User: The target is coenzyme PQQ synthesis protein D (PqqD) from Bacillota.

Target sequence: MKIKEGYLVREIADCYIVVPVGERVIEFKGIMTLNDTGNFIWRCLTEDISYNQLLTSILDEYEIDEVTAKADLDDFIQSARESGVLEE

Starting minibinder: RKLSKEELKRLIELFLRLINAMFKGKPPSEEDLKEIFGMGVTEEQIDEIFKLLKEFIKKGLLSVEKDKNGNPIAIIIKDQEKIDEEIKKIQ

This is the structural model for those sequences.
Amino acid sequence: MKIKEGYLVREIADCYIVVPVGERVIEFKGIMTLNDTGNFIWRCLTEDISYNQLLTSILDEYEIDEVTAKADLDDFIQSARESGVLEE
Amino acid sequence: RKLSKEELKRLIELFLRLINAMFKGKPPSEEDLKEIFGMGVTEEQIDEIFKLLKEFIKKGLLSVEKDKNGNPIAIIIKDQEKIDEEIKKIQ
Repeated sequence: MKIKEGYLVREIADCYIVVPVGERVIEFKGIMTLNDTGNFIWRCLTEDISYNQLLTSILDEYEIDEVTAKADLDDFIQSARESGVLEE
Repeated sequence: RKLSKEELKRLIELFLRLINAMFKGKPPSEEDLKEIFGMGVTEEQIDEIFKLLKEFIKKGLLSVEKDKNGNPIAIIIKDQEKIDEEIKKIQ
């Protein structure tokens, strides 16, 4: 899975926002602001990566347990699907 | 291509509306997004706009409102006349 081309992430006011560009402007259906963890997940998804590889990357980057990391990742994936930015 | 002063001023307004909608958990205005797209804004021009917004926050011309948890809920214009002056200086 990966993020579709045509979406940018920009930081402002200690928050990350997703900016659609080009043709993505028409199809962007969600609200996608990212915290630090969400920005990390987004950066991992700039290239095609499996769920398990992404989960491993989260666990390596943060001092959180696996249950919390899975919940955060699943929430991110659901939001990304609802916003139309995820390619699977 | 370089943005005109009027295009830059309009884009700052449109991006503030976009950002504030997202901070409030609302979808961005489709009309505003179409206006941004219709101007042919490039990634480099988006970077320029965000750099200016951050500069204006640093100078106190824009302010960030936050909730009790420290999450941003709005970027508020504090001094539109000064913002207009800064835009003239940049271009």

Model: All structures and binding effects discussed here are computed, and none is measured.

User: With the starting binder as the reference, should K66Y be avoided?

Model: Not necessarily; it is predicted to be neutral. The binder's Lys66, on strand 1, forms a salt bridge with target Asp14, whereas tyrosine only grazes Ala13 and Asp14. The bridge seems dispensable in this design, but nothing is gained, so the reference stays.

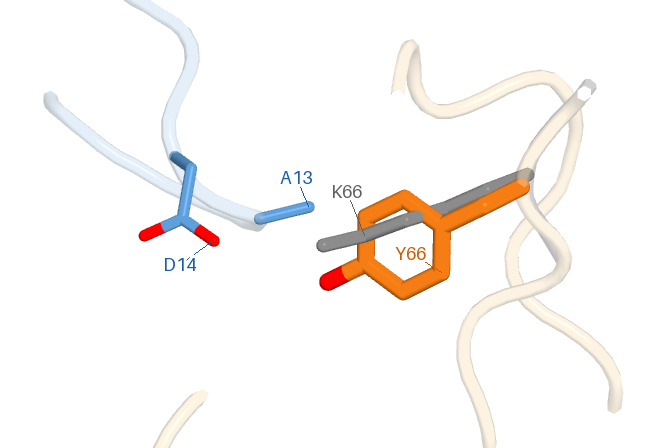
K66Y beside target Ala13 and Asp14, with the old side chain in gray, the new one in orange and target residues in blue. Only one of the repeated predictions is pictured each time, with dashes for its possible hydrogen bonds; the text goes by what most predictions agree on, which may be fewer bonds.

User: How does F37S change binding?

Model: It leaves predicted binding about as is, and is not kept. Phe37, on binder helix 2, rests against target Gly22 and Val25. The small serine still reaches Val25, and binder Ile46 picks up target Val19, which may offset losing the ring.

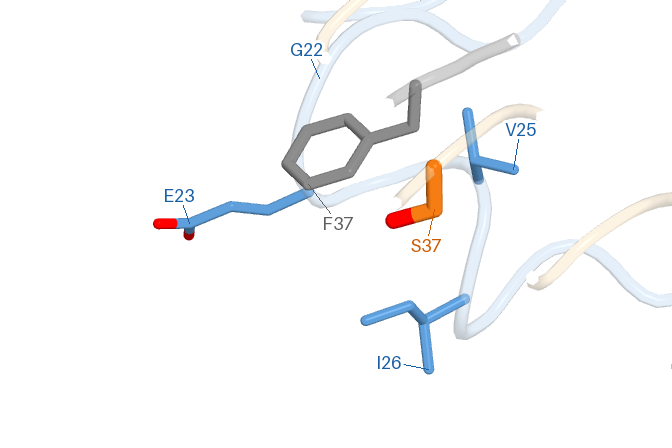
F37S with target Gly22, Glu23, Val25 and Ile26.

User: Is I19V affinity-enhancing, affinity-reducing or affinity-neutral?

Model: Affinity-neutral in the model, so the reference stands. Ile19, on binder helix 1, packs against target Ile12, which the shorter valine hardly reaches. Binder Phe50, Leu53, Ile57 and Ile75 also surround Ile12, probably making this contact expendable.

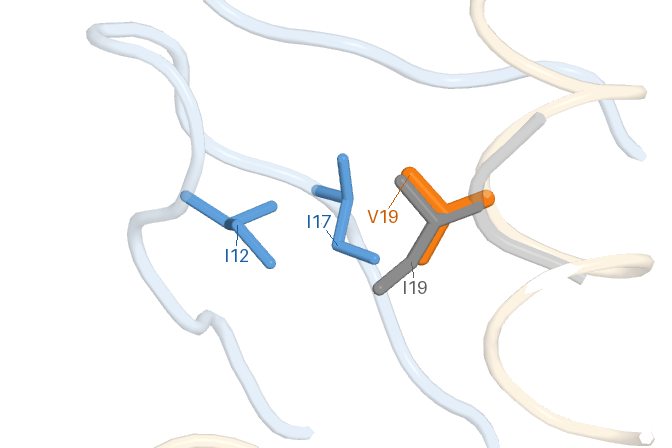
I19V with target Ile12 and Ile17.

User: Is complex formation favoured or disfavoured by D47S?

Model: Neither, according to the prediction. On binder helix 3, the salt bridge from Asp47 to target Arg10 becomes a hydrogen bond from serine. A neutral polar partner may suffice because binder Glu43 also pairs with that arginine. Asp47 stays.

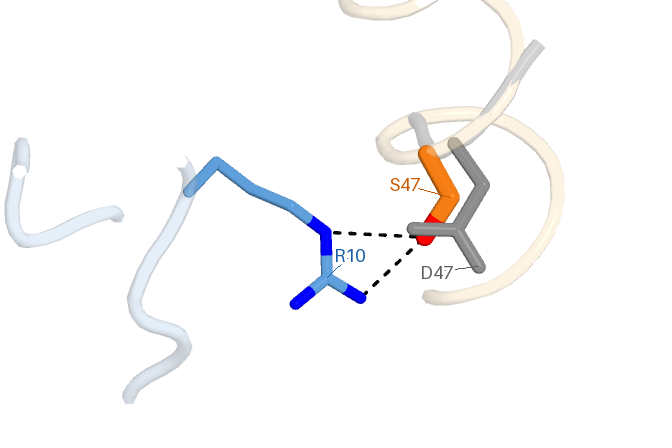
D47S with target Arg10.

User: Should M22Q be avoided?

Model: No, it boosts predicted binding and enters the reference. Met22, on binder helix 1, packs against target Ile17 and Phe28. Glutamine instead lies against Val18 and Ile31, hydrogen-bonds to the Val18 backbone, and makes a backbone-to-backbone hydrogen bond with Thr33. Its amide probably helps by satisfying a polar group on the target's strand, which methionine does poorly.

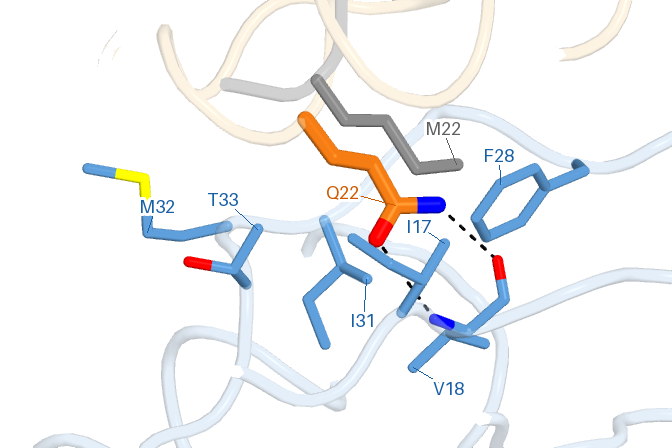
M22Q among target Ile17, Val18, Phe28, Ile31, Met32 and Thr33.

User: Briefly, what does F37Y do to binding?

Model: It strengthens modelled binding and is carried forward. In this reference, binder Phe37 covers target Gly22, Val25 and Ile26. Tyrosine keeps all of that and adds packing and a hydrogen bond with Glu23. The hydroxyl is the likely source of the gain, which comes despite binder Gln22 losing its backbone bond to target Thr33.

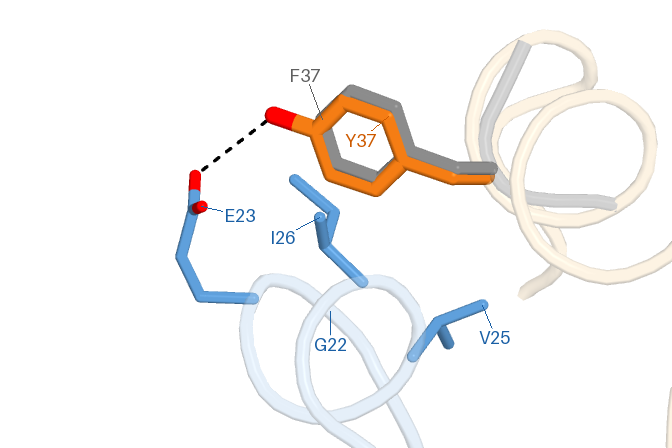
F37Y against target Gly22, Glu23, Val25 and Ile26.

User: How would you categorise P27D, L33I, F50V and P72V together?

Model: Strongly affinity-reducing in the prediction, so all are dropped. On binder helix 3, Phe50 spans target Arg10, Ile12, Ile17 and Val19, while valine reaches only Arg10 and Ile12. Binder residue 33, on helix 2, trades target Val25 for Lys29. In the binder's loops, Asp27 loses proline's faint touch on Lys29, and Val72 keeps the contact with Cys15. Binder Gln22 also lets go of target Val18. Thinner hydrophobic packing is a plausible cause, but no single substitution can be blamed.

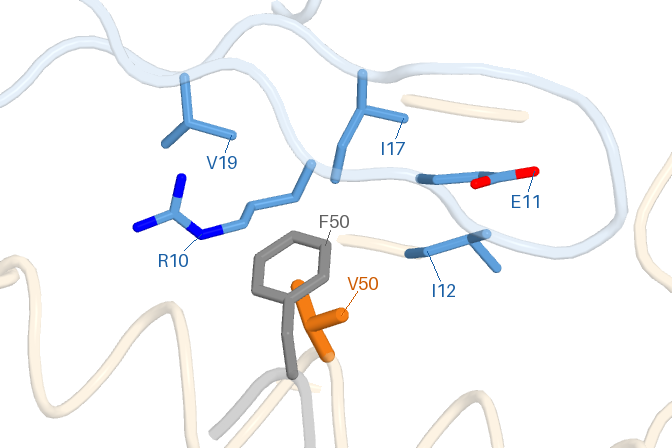
F50V with target Arg10, Glu11, Ile12, Ile17 and Val19.

User: Does L61F favour or disfavour the complex?

Model: Neither; formation is predicted to be essentially unaffected, and the reference stays. Neither leucine nor phenylalanine at this binder loop position holds a contact with the target, so the larger hydrophobic surface presumably goes unused.

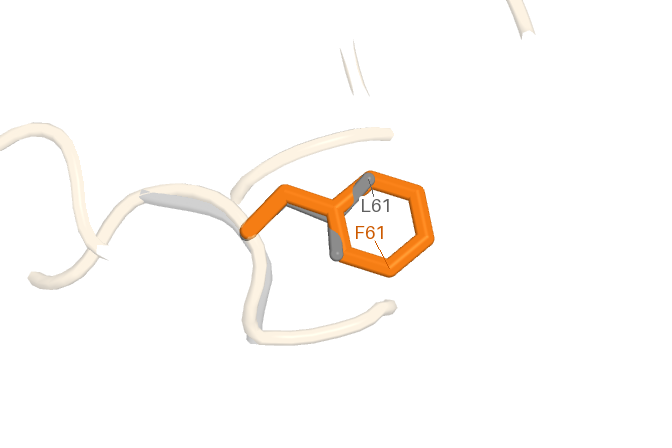
L61F, with no target residue near enough to show.

User: Should the combination K24R, Y37R, E43D and K54N be avoided?

Model: Yes, predicted binding drops sharply, and it is discarded. Binder Arg37 replaces tyrosine's packing and Glu23 bond with a hydrogen bond to the backbone of target Val25. On binder helix 3, the shorter Asp43 exchanges the salt bridge to target Arg10 for a backbone hydrogen bond, while Asn54 preserves lysine's contacts with Glu11 and Ile12. On helix 1, Arg24 gives up a marginal touch on target Met32. The changes at 37 and 43 look costliest, though this step cannot separate them.

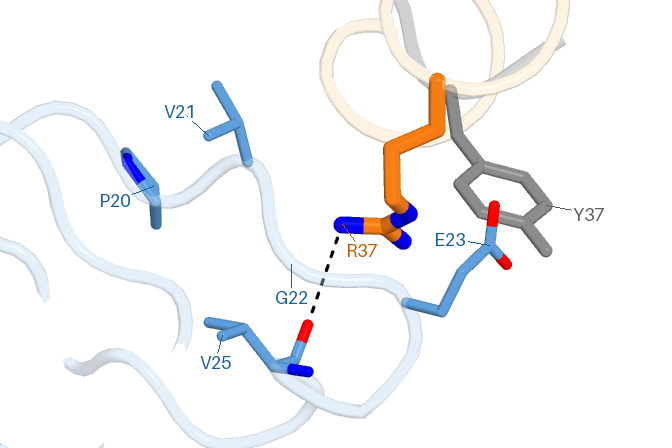
Y37R near target Pro20, Val21, Gly22, Glu23 and Val25, with the old binder overlaid on the new pose.

User: What effect does L18I have on binding?

Model: It erodes predicted binding, so Leu18 stays. This leucine on binder helix 1 packs against target Phe28, while isoleucine makes no lasting contact. Binder Gln22 also stops packing on target Val18. Branching close to the backbone may disturb how this stretch of helix sits.

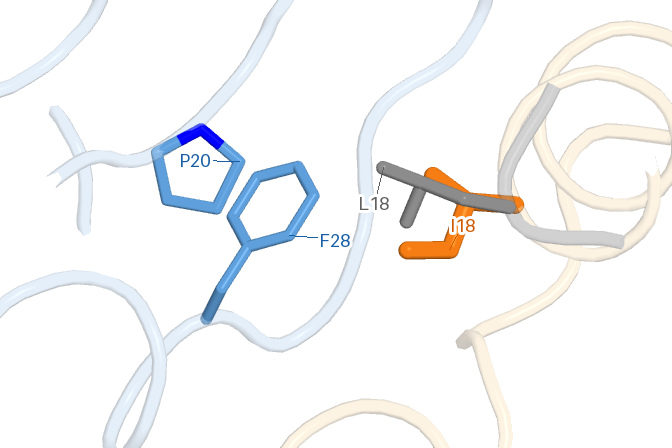
L18I with target Pro20 and Phe28.

User: Which affinity category does F23E fall into?

Model: Affinity-reducing, by a large predicted margin, and it is rejected. Phe23, on binder helix 1, lies against target Cys15 and Thr33, and glutamate engages neither. Neighbouring binder residues shift too: Ile19 leaves target Ile17, and Gln22 abandons Val18 for the Ile31 backbone. A charged group seems a poor replacement for a ring on this uncharged patch.

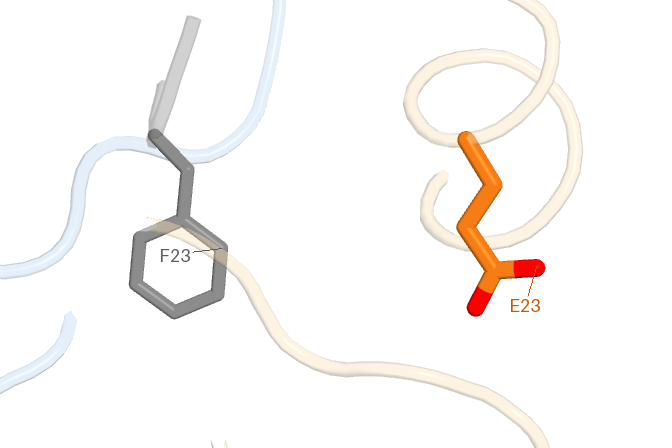
F23E, with the old binder overlaid on the new pose and no target residue near enough to show.

User: Is complex formation helped or hindered by I46M?

Model: Hindered, in the model, so it is not adopted. Ile46, on binder helix 3, touches target Val19, and the longer methionine adds Leu8 and Val21. However, binder Phe50 loses target Ile17, and Gln22 loses its packing on Val18. The extra reach may come at the expense of a better fit nearby.

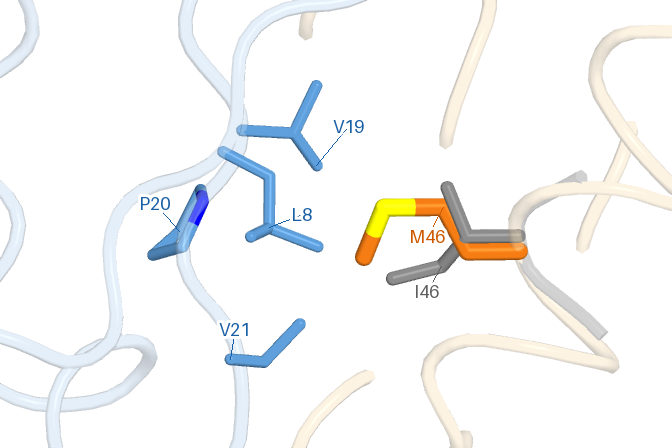
I46M among target Leu8, Val19, Pro20 and Val21.

User: Is P28I one to avoid?

Model: Yes, binding is expected to weaken, and the reference stands. The binder's Pro28, in the loop after helix 1, packs against the target's Phe28, whereas isoleucine moves to Gly30. Binder Gln22 loses its packing on target Val18 and Ile31. Proline's rigidity may help position this loop and the helix before it.

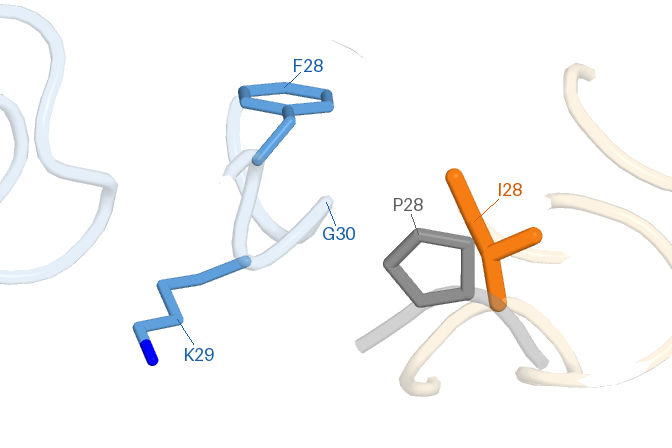
P28I with target Phe28, Lys29 and Gly30.

User: And how does P28H change binding?

Model: It lowers predicted binding and is set aside. Histidine keeps proline's contact with target Phe28 and adds Gly30, but binder Leu18 and Leu33 lose Phe28, and Ile36 loses target Val25. Both replacements disturb surrounding contacts, suggesting that proline contributes through its shape.

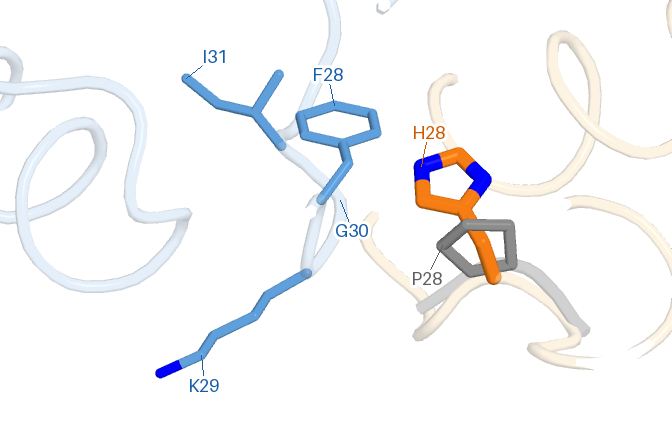
P28H with target Phe28, Lys29, Gly30 and Ile31.

User: Would you class L18G as enhancing, reducing or neutral?

Model: Neutral for predicted affinity, so the reference is unchanged. Binder Gly18 loses leucine's contact with target Phe28, just as isoleucine does, so that loss alone is unlikely to explain the L18I result. Unlike isoleucine, glycine leaves binder Gln22 packed on target Val18, which may matter more.

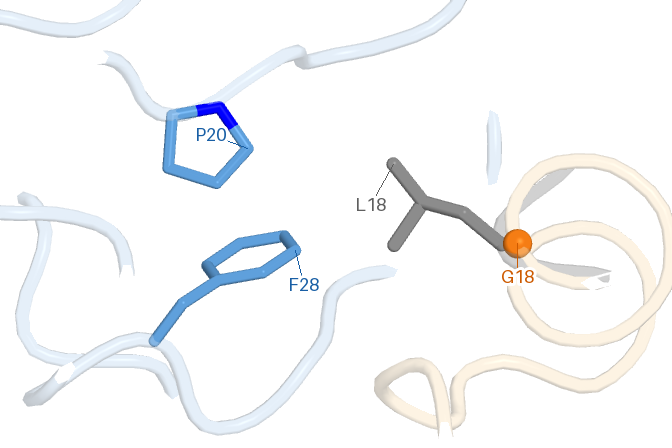
L18G with target Pro20 and Phe28.

User: Does Y37K favour or disfavour complex formation?

Model: It is predicted to disfavour it, and Tyr37 stays. Binder Lys37 turns the hydrogen bond with target Glu23 into a salt bridge and still touches Val25 and Ile26, but loses Gly22. Since serine only matches phenylalanine, and tyrosine beats both phenylalanine and lysine, the advantage seems to lie in combining a flat ring with a polar tip.

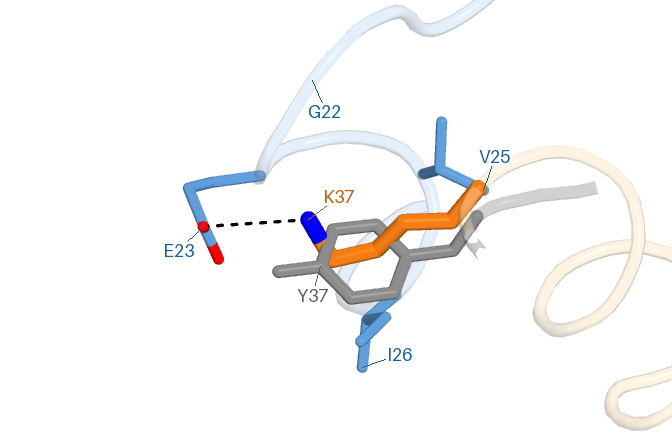
Y37K against target Gly22, Glu23, Val25 and Ile26.

User: Should K34E, E48L, I77V and I90V, made together, be avoided?

Model: No, they improve predicted binding and join the reference. They lie on the binder's helix 2, helix 3, strand 2 and terminal loop, respectively, and none holds a target contact before or after. Elsewhere, binder Gln22 regains its backbone bond with target Thr33, Pro27 settles against target Lys29, and Leu18 leaves target Phe28. The effect is presumably indirect; the contacts neither explain it nor single out a substitution.

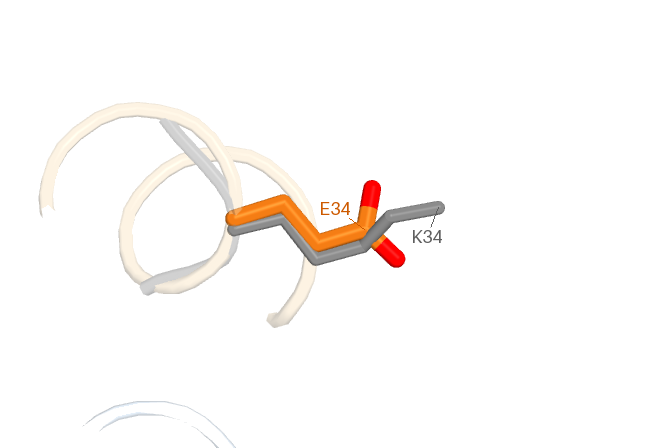
K34E, with no target residue near enough to show.

User: What does K66Y do to binding in this reference?

Model: It sharply erodes predicted binding, so Lys66 stays. As in the first step, the binder's salt bridge to target Asp14 gives way to glancing contact with Ala13 and Asp14. This time binder Gln22 also loses its packing on target Ile31 and Met32 and its backbone bond with Thr33. The local change cannot explain the differing outcomes, so the cost apparently depends on the rest of the design.

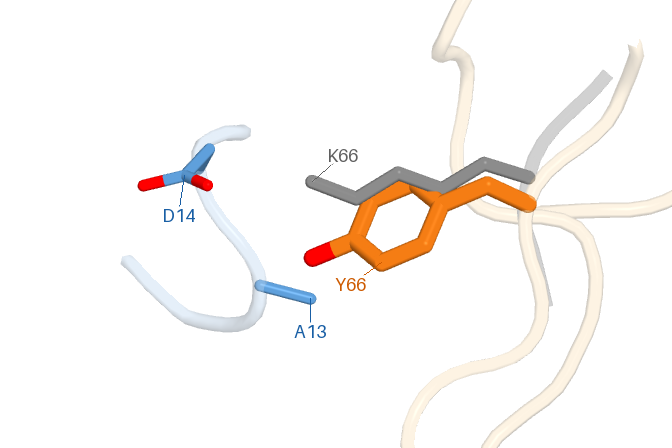
K66Y beside target Ala13 and Asp14.

User: Which design is best overall, and what does this target want from a binder?

Model: The best carries M22Q, K34E, F37Y, E48L, I77V and I90V. It is predicted to bind far better than the starting binder, with a confidently modelled interface.

Final sequence: RKLSKEELKRLIELFLRLINAQFKGKPPSEEDLEEIYGMGVTEEQIDLIFKLLKEFIKKGLLSVEKDKNGNPIAIIVKDQEKIDEEIKKVQ

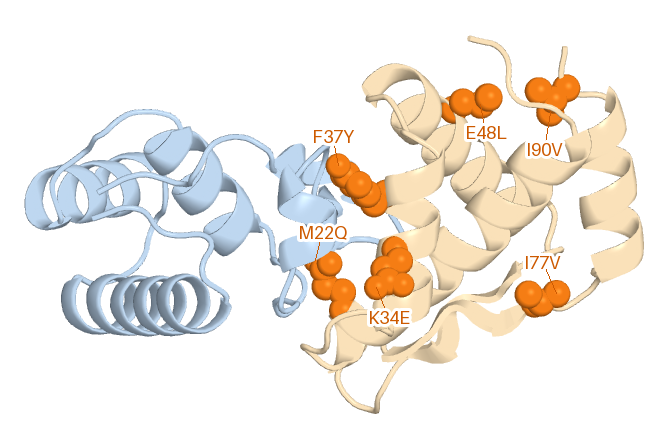
The final complex, with the target in pale blue, the binder in pale orange and side chains that differ from the start as orange spheres.

The predictions favour hydrophobic cover with well-placed polar groups. They prefer glutamine at binder position 22, bonded to the backbone of target Val18, and tyrosine at 37, lying across target Gly22, Val25 and Ile26 and bonding to Glu23. They also favour retaining the binder's aromatic Phe23 against target Cys15 and Thr33, rigid Pro28 against target Phe28, and compact Ile46 against target Val19.

Binder Phe50 covers target Ile12, Ile17 and Val19, with Leu53, Ile57 and Ile75 also enclosing Ile12, although none of these is changed on its own. Charges pair binder Glu43 and Asp47 with target Arg10, Lys54 with Glu11, and Lys66 with Asp14. Position 47 tolerates serine in the starting binder.

The predictions argue against glutamate at binder position 23, lysine at 37, isoleucine at 18, methionine at 46, isoleucine or histidine at 28 and, in the improved design, tyrosine at 66. Added contacts are not enough when they unsettle their neighbours, especially Gln22.